Side-chain swaps in a minibinder against RNA pyrophosphohydrolase

The target is a bacterial RNA pyrophosphohydrolase.

Target sequence: MYRKGVSALIINKNDEFLLVNLESFEDKYFAVPGGGIEQGETLENAAYREVYEELGIAKTSLQFAGQSNIPIKFKFKVIKMNHDSKDYEGSEKYFFGFRFIGADNEIKPKDGEVRAYKWASFVQLKDYLLFDEQLKNTQEKIKEIFTDF

Starting binder sequence: NERKRRKKRIQKELREQHNAALRNALNISTTDDDDDVVLSADLDDDDDDDDVDKIFKLLFRMVDFLLFAGMDVSVIIR

The two are predicted to dock like this:
């Protein structure tokens, strides 16, 4: 069984992408918003929910731009979870694209969860997405979903 | 109170394992012998469902990041 999650590529009017630094990470590690799905939840609804929970951005401030047809799948090397007997073989992550059509002052990083956010242009992504695979996968999903890159 | 201290200790240990793995990945480790990232924790059978849920939520955020960063990840929860 693969654990399903979502990632949200949110672009603004200046062609910049929304990145977050989570409180649980050191302050230099950024990622796109996202998280795991909840039981009975569609992938699209999970994407809207995670963005709202992390950043306070309402669904009405996001315009759907597309969805990747191919999730990114990873197989765990070793899994031993003796507690709730959920045996995941790996993780699969679905990418969604949105255009931010709200005001910047709407963005409210969730206290205790999101330390900071940044808008980064495509060229600037390398300055925030510090791992080669992270950067490569994000750029490929941006190009798949958004035609201008 | 002892549960709260244990829960915070487990979360701190997971954060330390995670941060060490990220620092190593930026430096590009030179050996393949058991260099994979292992995230592990010991949970009591008595732990509250809310406490366990919070630890798993943190764990999977870390796993997702590590996998997306290109690492091989193992998870061991006892």
């Amino acid at each position: 069984m693969y654990r399903k999650g979502v990632s949200a590529l949110i672009i603004n009017k200046n062609d910049e992408f929304l990145l977050v630094n989570l409180e649980s990470f050191e302050d230099k590690y950024f990622a796109v918003p996202g998280g795991g799905i909840e039981q009975g939840e569609t992938l699209e609804n999970a994407a809207y929910r995670e963005v709202y929970e992390e950043l306070g951005i309402a669904k009405t401030s996001l315009q759907f731009a597309g969805q990747s047809n191919i999730p990114i799948k990873f197989k765990f090397k070793v899994i031993k979870m003796n507690h709730d007997s959920k045996d995941y073989e790996g993780s699969e992550k679905y990418f969604f694209g949105f255009r931010f059509i709200g005001a910047d002052n709407e963005i409210k990083p969730k206290d205790g969860e999101v330390r900071a956010y940044k808008w980064a242009s495509f060229v600037q992504l390398k300055d925030y997405l510090l791992f080669d695979e992270q950067l490569k996968n994000t750029q490929e999903k941006i190009k798949e979903i958004f035609t201008d890159f | 109170n002892e549960r709260k201290r244990r829960k915070k200790r487990i979360q701190k240990e997971l954060r330390e394992q995670h941060n060490a793995a990220l620092r190593n990945a930026l430096n590009i480790s030179t050996t393949d012998d058991d260099d994979d990232v292992v995230l592990s924790a010991d949970l009591d059978d008595d732990d509250d469902d809310d406490d366990v849920d919070k630890i798993f939520k943190l764990l999977f955020r870390m796993v997702d990041f590590l996998l997306f960063a290109g690492m091989d990840v193992s998870v061991i929860i006892r």

All structures here are predicted, and each outcome is computed at the modelled interface rather than measured.

Asn19Ser, in the binder's first helix, ranks worse than the starting design, which serves as the template. Asn19 rests against target Glu26, whereas the serine mutant cannot be placed reliably on the target. Serine may be too short to keep that contact, though no dependable pose confirms this.

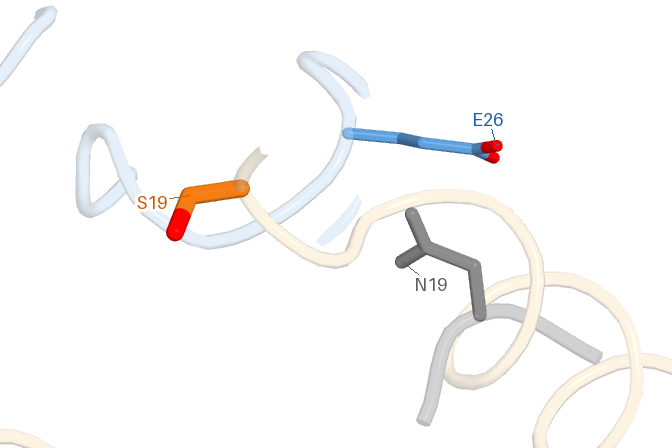
Asn19Ser overlaid on the template's pose by target Glu26, with the old side chain gray, the new one orange and the target blue. Dashes in these pictures mark polar contacts in a single prediction; a bond that most other predictions lack is treated as absent in the text.

Leu43Gln, in the binder's first strand, gives weaker predicted binding. Leucine lies against target His83; with glutamine, the binder's position becomes uncertain. A polar amide is plausibly a poorer partner for the histidine ring than a hydrocarbon, and Leu43 stays.

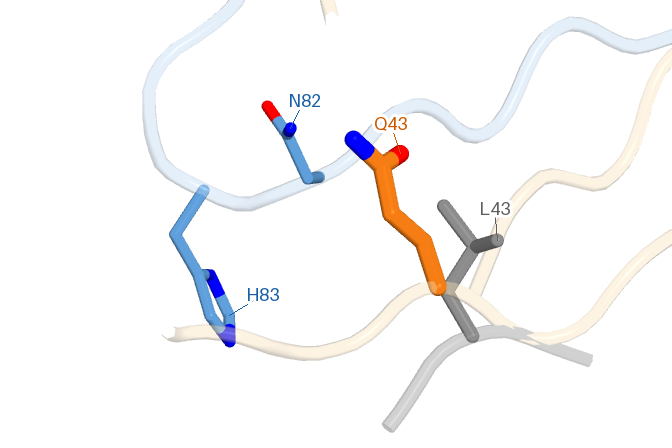
Leu43Gln with target Asn82 and His83.

Leu58Arg, in the binder's second helix, is disfavored by the calculation. Leu58 only grazes target Ser24, and the mutant has no trustworthy pose. So faint a contact does not explain the loss, although a long, charged side chain might disturb the binder's own packing.

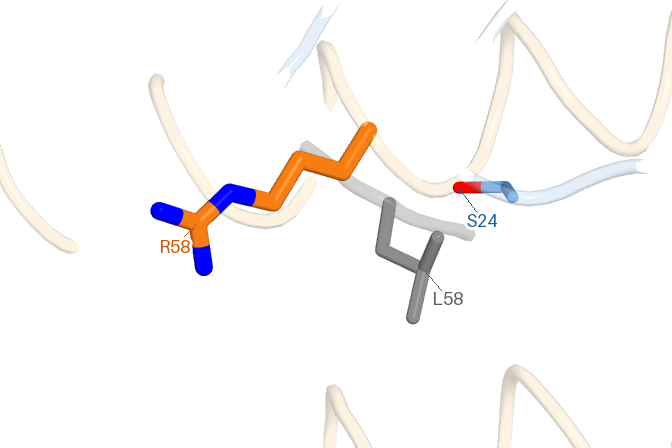
Leu58Arg beside target Ser24.

Arg78Asn, at the end of the binder's second strand, is a predicted gain and becomes the template. Arginine brushes target Asn82 and His83, while asparagine brushes only Asn82. Farther away, binder Asn19 gains a hydrogen bond to the backbone of target Glu26, and binder Arg61 gains a salt bridge to target Glu50. The benefit may therefore come from how the whole binder settles.

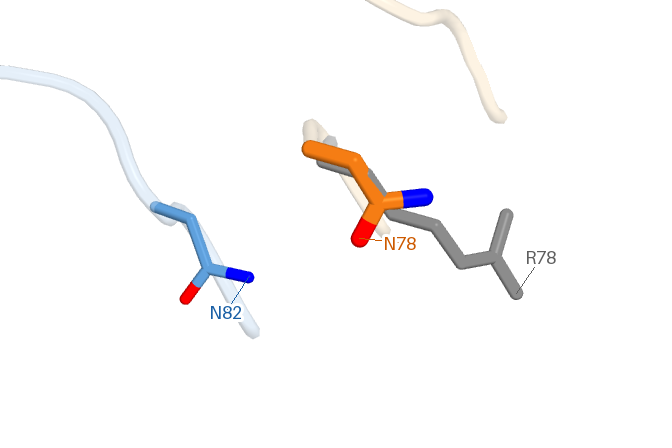
Arg78Asn next to target Asn82.

Asn19Lys ranks far worse than the new template. Here binder Asn19 lies against target Glu26 and hydrogen-bonds to the backbone of both that residue and target Ser24. The lysine mutant yields no reliable placement. Taken with the serine result, this suggests that the site favors an amide of just the right length to meet the target's main chain.

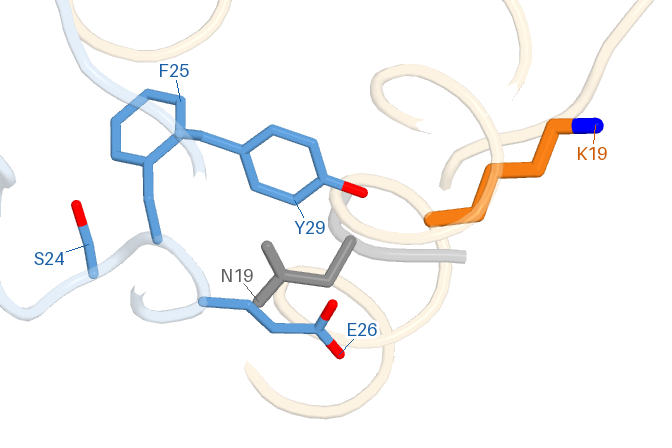
Asn19Lys overlaid on the template's pose, with target Ser24, Phe25, Glu26 and Tyr29.

With Met71Arg, in a binder loop, predicted binding is weaker. Methionine leans on target Phe131, but arginine finds no lasting partner. Binder Asp64 also loses its salt bridge to target Arg3, and binder Asn19 its hydrogen bond to target Glu26. New contacts, including binder Phe65 against target Tyr29, evidently do not compensate. The ring of Phe131 probably prefers a nonpolar neighbor.

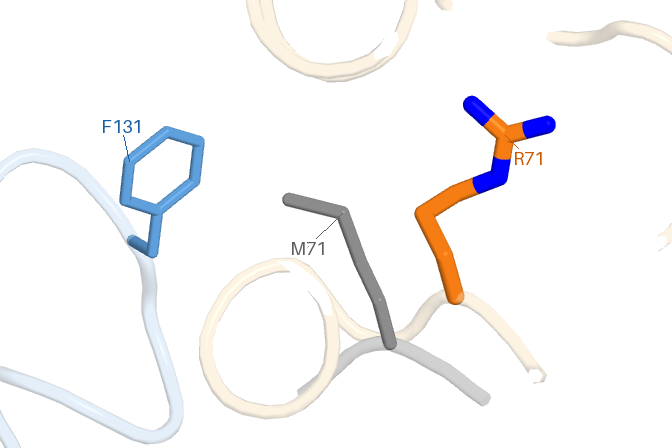
Met71Arg near target Phe131.

Phe56His, in the binder's second helix, brings a predicted loss. Both rings sit against target Met81, so the contacts alone do not account for the difference. The smaller, more polar histidine may simply cover the methionine less well, and the template keeps phenylalanine.

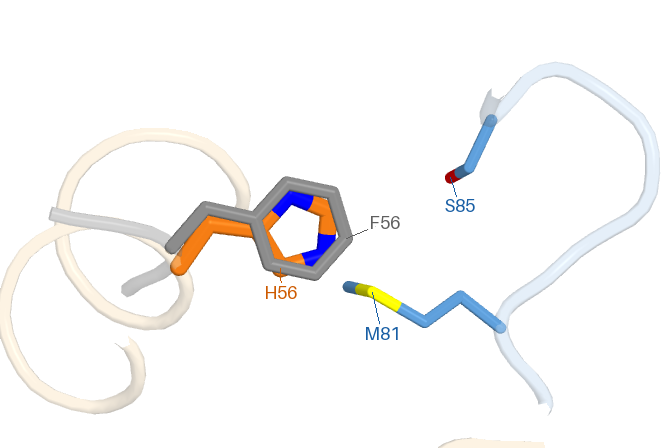
Phe56His with target Met81 and Ser85.

Phe68Met, near the end of the same helix, gives stronger predicted binding and is carried forward. Phenylalanine touches target Ile72, Phe74, Lys93, Phe95, Gln134 and Asn137. Methionine keeps the packing against Ile72, Phe74 and Lys93, along with the main-chain hydrogen bond to Gln134, and binder Phe65 now reaches target Tyr29. A flexible chain may fit this pocket more easily than a rigid ring, even while touching less of it.

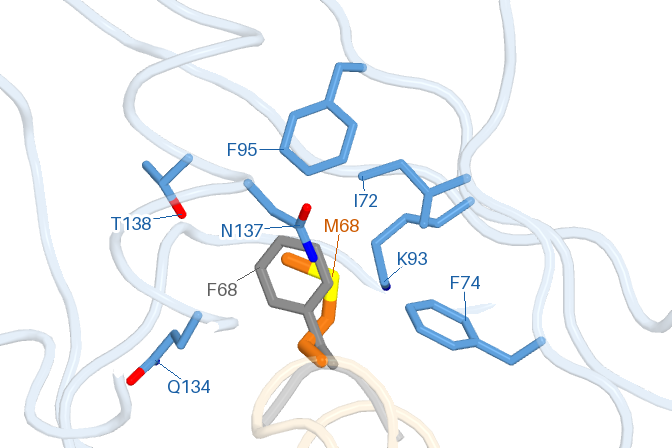
Phe68Met among target Ile72, Phe74, Lys93, Phe95, Gln134, Asn137 and Thr138.

Ile77Val, in the binder's second strand, leaves the ranking essentially unchanged, so isoleucine stays. Either residue contacts target Met81 and forms backbone hydrogen bonds with target Lys80 and Asn82. Both are beta-branched and suit a strand, which probably lets the pairing tolerate the smaller side chain.

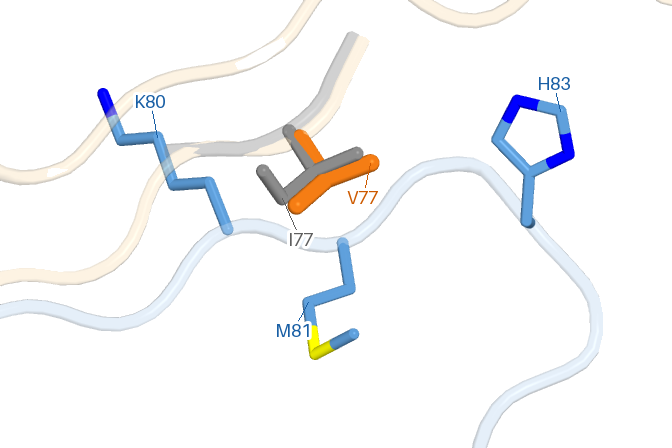
Ile77Val alongside target Lys80, Met81 and His83.

Arg15Glu, in the binder's first helix, produces a large predicted loss. Arginine rests on target Ser24, while glutamate holds no consistent contact. Binder Asn19 loses its grip on target Glu26, binder Leu22 leaves target Phe25, and binder Glu13 ends up near the like charge of target Glu26. In this template, the charge reversal appears to unseat the helix from the target loop.

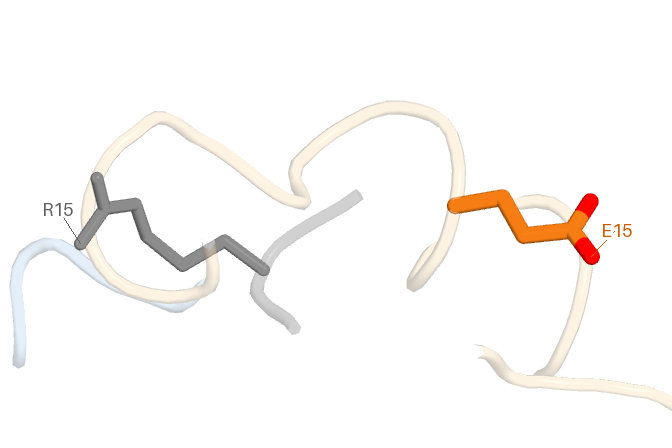
Arg15Glu with the earlier binder overlaid on the mutant's pose.

Met68His ranks far worse than the template. Histidine touches target Phe74 and Gln134, but gives up methionine's packing against target Ile72 and Lys93 and the backbone bond to Gln134. Distant contacts shift too: binder Asn78 gains a hydrogen bond to target Asn82, while binder Ser74 loses one to target Val78. A rigid, polar ring seems poorly matched to this largely nonpolar pocket.

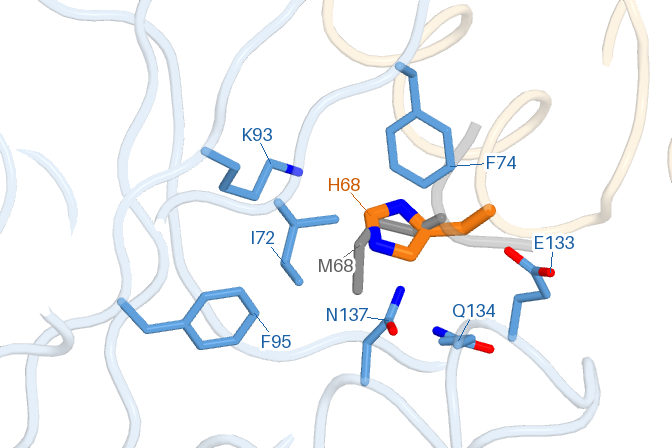
Met68His among target Ile72, Phe74, Lys93, Phe95, Glu133, Gln134 and Asn137.

The calculation strongly disfavors Met68Val. Valine keeps the backbone bond to target Gln134 and touches both it and target Phe74, yet no longer reaches target Ile72 or Lys93. Binder Asp64 also loses its salt bridge to that lysine. Being hydrophobic is apparently not enough: methionine and phenylalanine both extend to Ile72 and Lys93, whereas valine and histidine do not. The template retains Met68.

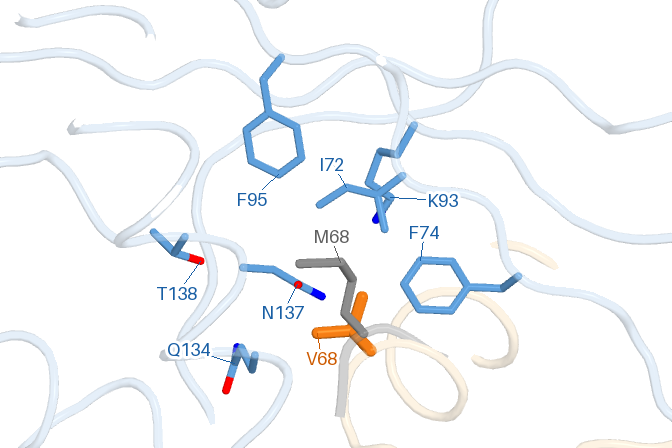
Met68Val among target Ile72, Phe74, Lys93, Phe95, Gln134, Asn137 and Thr138.

His18Ala, in the binder's first helix, ranks better and becomes the template. Histidine presses against target Phe25, which alanine only skims. In exchange, binder Asn19 and Met62 both come into contact with that ring, and Asn19 picks up a hydrogen bond to the backbone of target Ser24. Removing bulk may let these neighbors close in on the target loop.

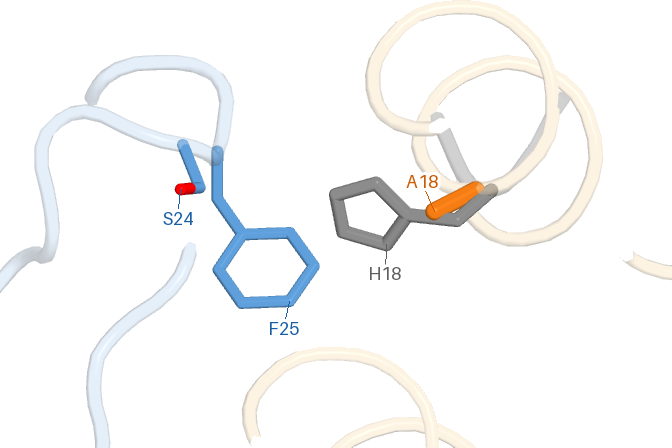
His18Ala beside target Ser24 and Phe25.

Ile77Val, repeated on the template carrying Ala18, makes no appreciable difference to predicted binding. The backbone bonds to target Lys80 and Asn82 persist, as does the contact with target Met81. Isoleucine's extra carbon again seems dispensable, and the swap is not adopted.

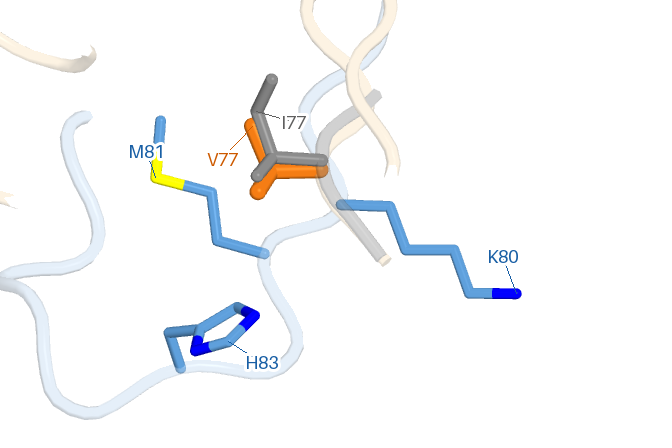
Ile77Val with target Lys80, Met81 and His83.

Arg15Glu on this template ranks about level with it, and arginine is kept. Both side chains now touch target Ser24 and hydrogen-bond to it, although the mutant brings binder Lys57 near the like charge of target Arg49. The templates for the two Arg15Glu mutants differ only by His18Ala, so a better-seated helix may be absorbing a swap that was previously very costly.

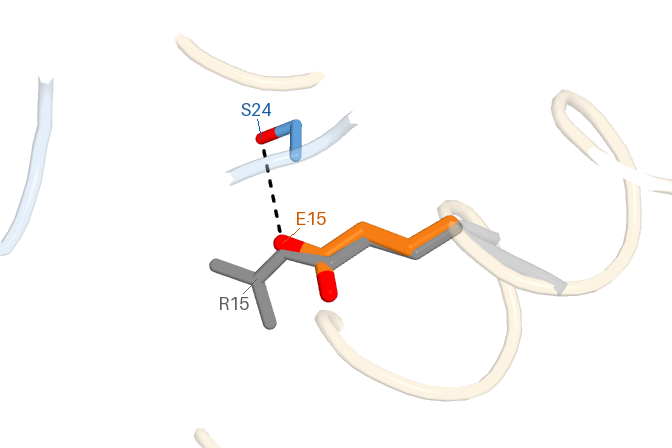
Arg15Glu next to target Ser24.

Asp72Ser, at the start of the binder's second strand, is neutral in the calculation and is not carried forward. Aspartate and serine each make only glancing contact with target Lys77, which suggests that the negative charge contributes little. A new salt bridge between binder Lys57 and target Glu53 brings no net advantage.

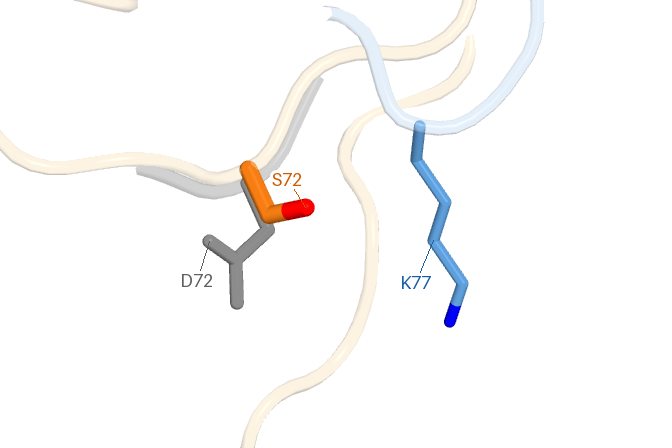
Asp72Ser near target Lys77.

The best design overall combines Arg78Asn, Phe68Met and His18Ala. It ranks far better than the starting design, and its interface is predicted with confidence.

Final binder sequence: NERKRRKKRIQKELREQANAALRNALNISTTDDDDDVVLSADLDDDDDDDDVDKIFKLLFRMVDFLLMAGMDVSVIIN

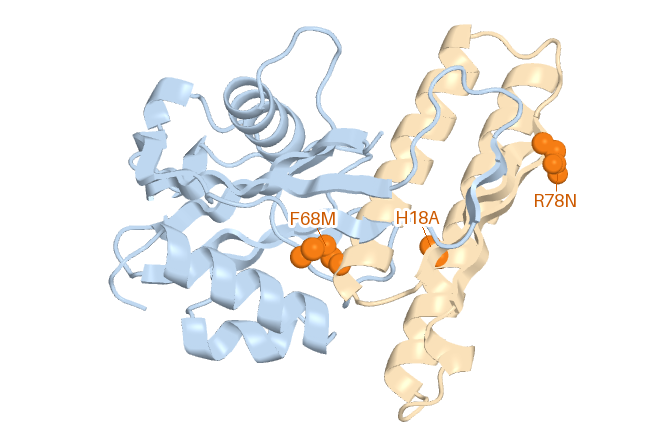
The whole final complex, with the target pale blue, the binder pale orange and the side chains of binder Ala18, Met68 and Asn78 as orange spheres.

The predictions favor a binder that covers the target's nonpolar patches with well-fitted hydrophobic side chains. Binder position 68 does best with long, flexible methionine reaching target Phe74 and Lys93; phenylalanine ranks lower, and valine and histidine far lower. Binder Phe56, Leu43 and Met71 are each preferred to the polar or charged replacement tried, as is Leu58. In the model, binder Leu22, Leu26 and Phe65 gather around target Tyr29 and Phe131, while binder Phe60, Val63 and Leu67 cover target Phe76, though no swap tests these.

At the target loop from Ser24 to Glu26, the calculation favors asparagine at binder position 19, bonding to the backbone, with a small residue beside it at 18. Serine and lysine at 19 are disfavored, and glutamate at binder position 15 is tolerated only in the template with Ala18.

The remaining modelled anchors are polar. Binder Arg61 pairs with target Glu54 and Glu113, and binder Asp64 with target Arg3 and Lys93, both untested by swaps. The binder's second strand bonds backbone to backbone along target Lys77 to Asn82. On that strand, the predictions accept isoleucine or valine at position 77 and favor a short, neutral asparagine over arginine at 78.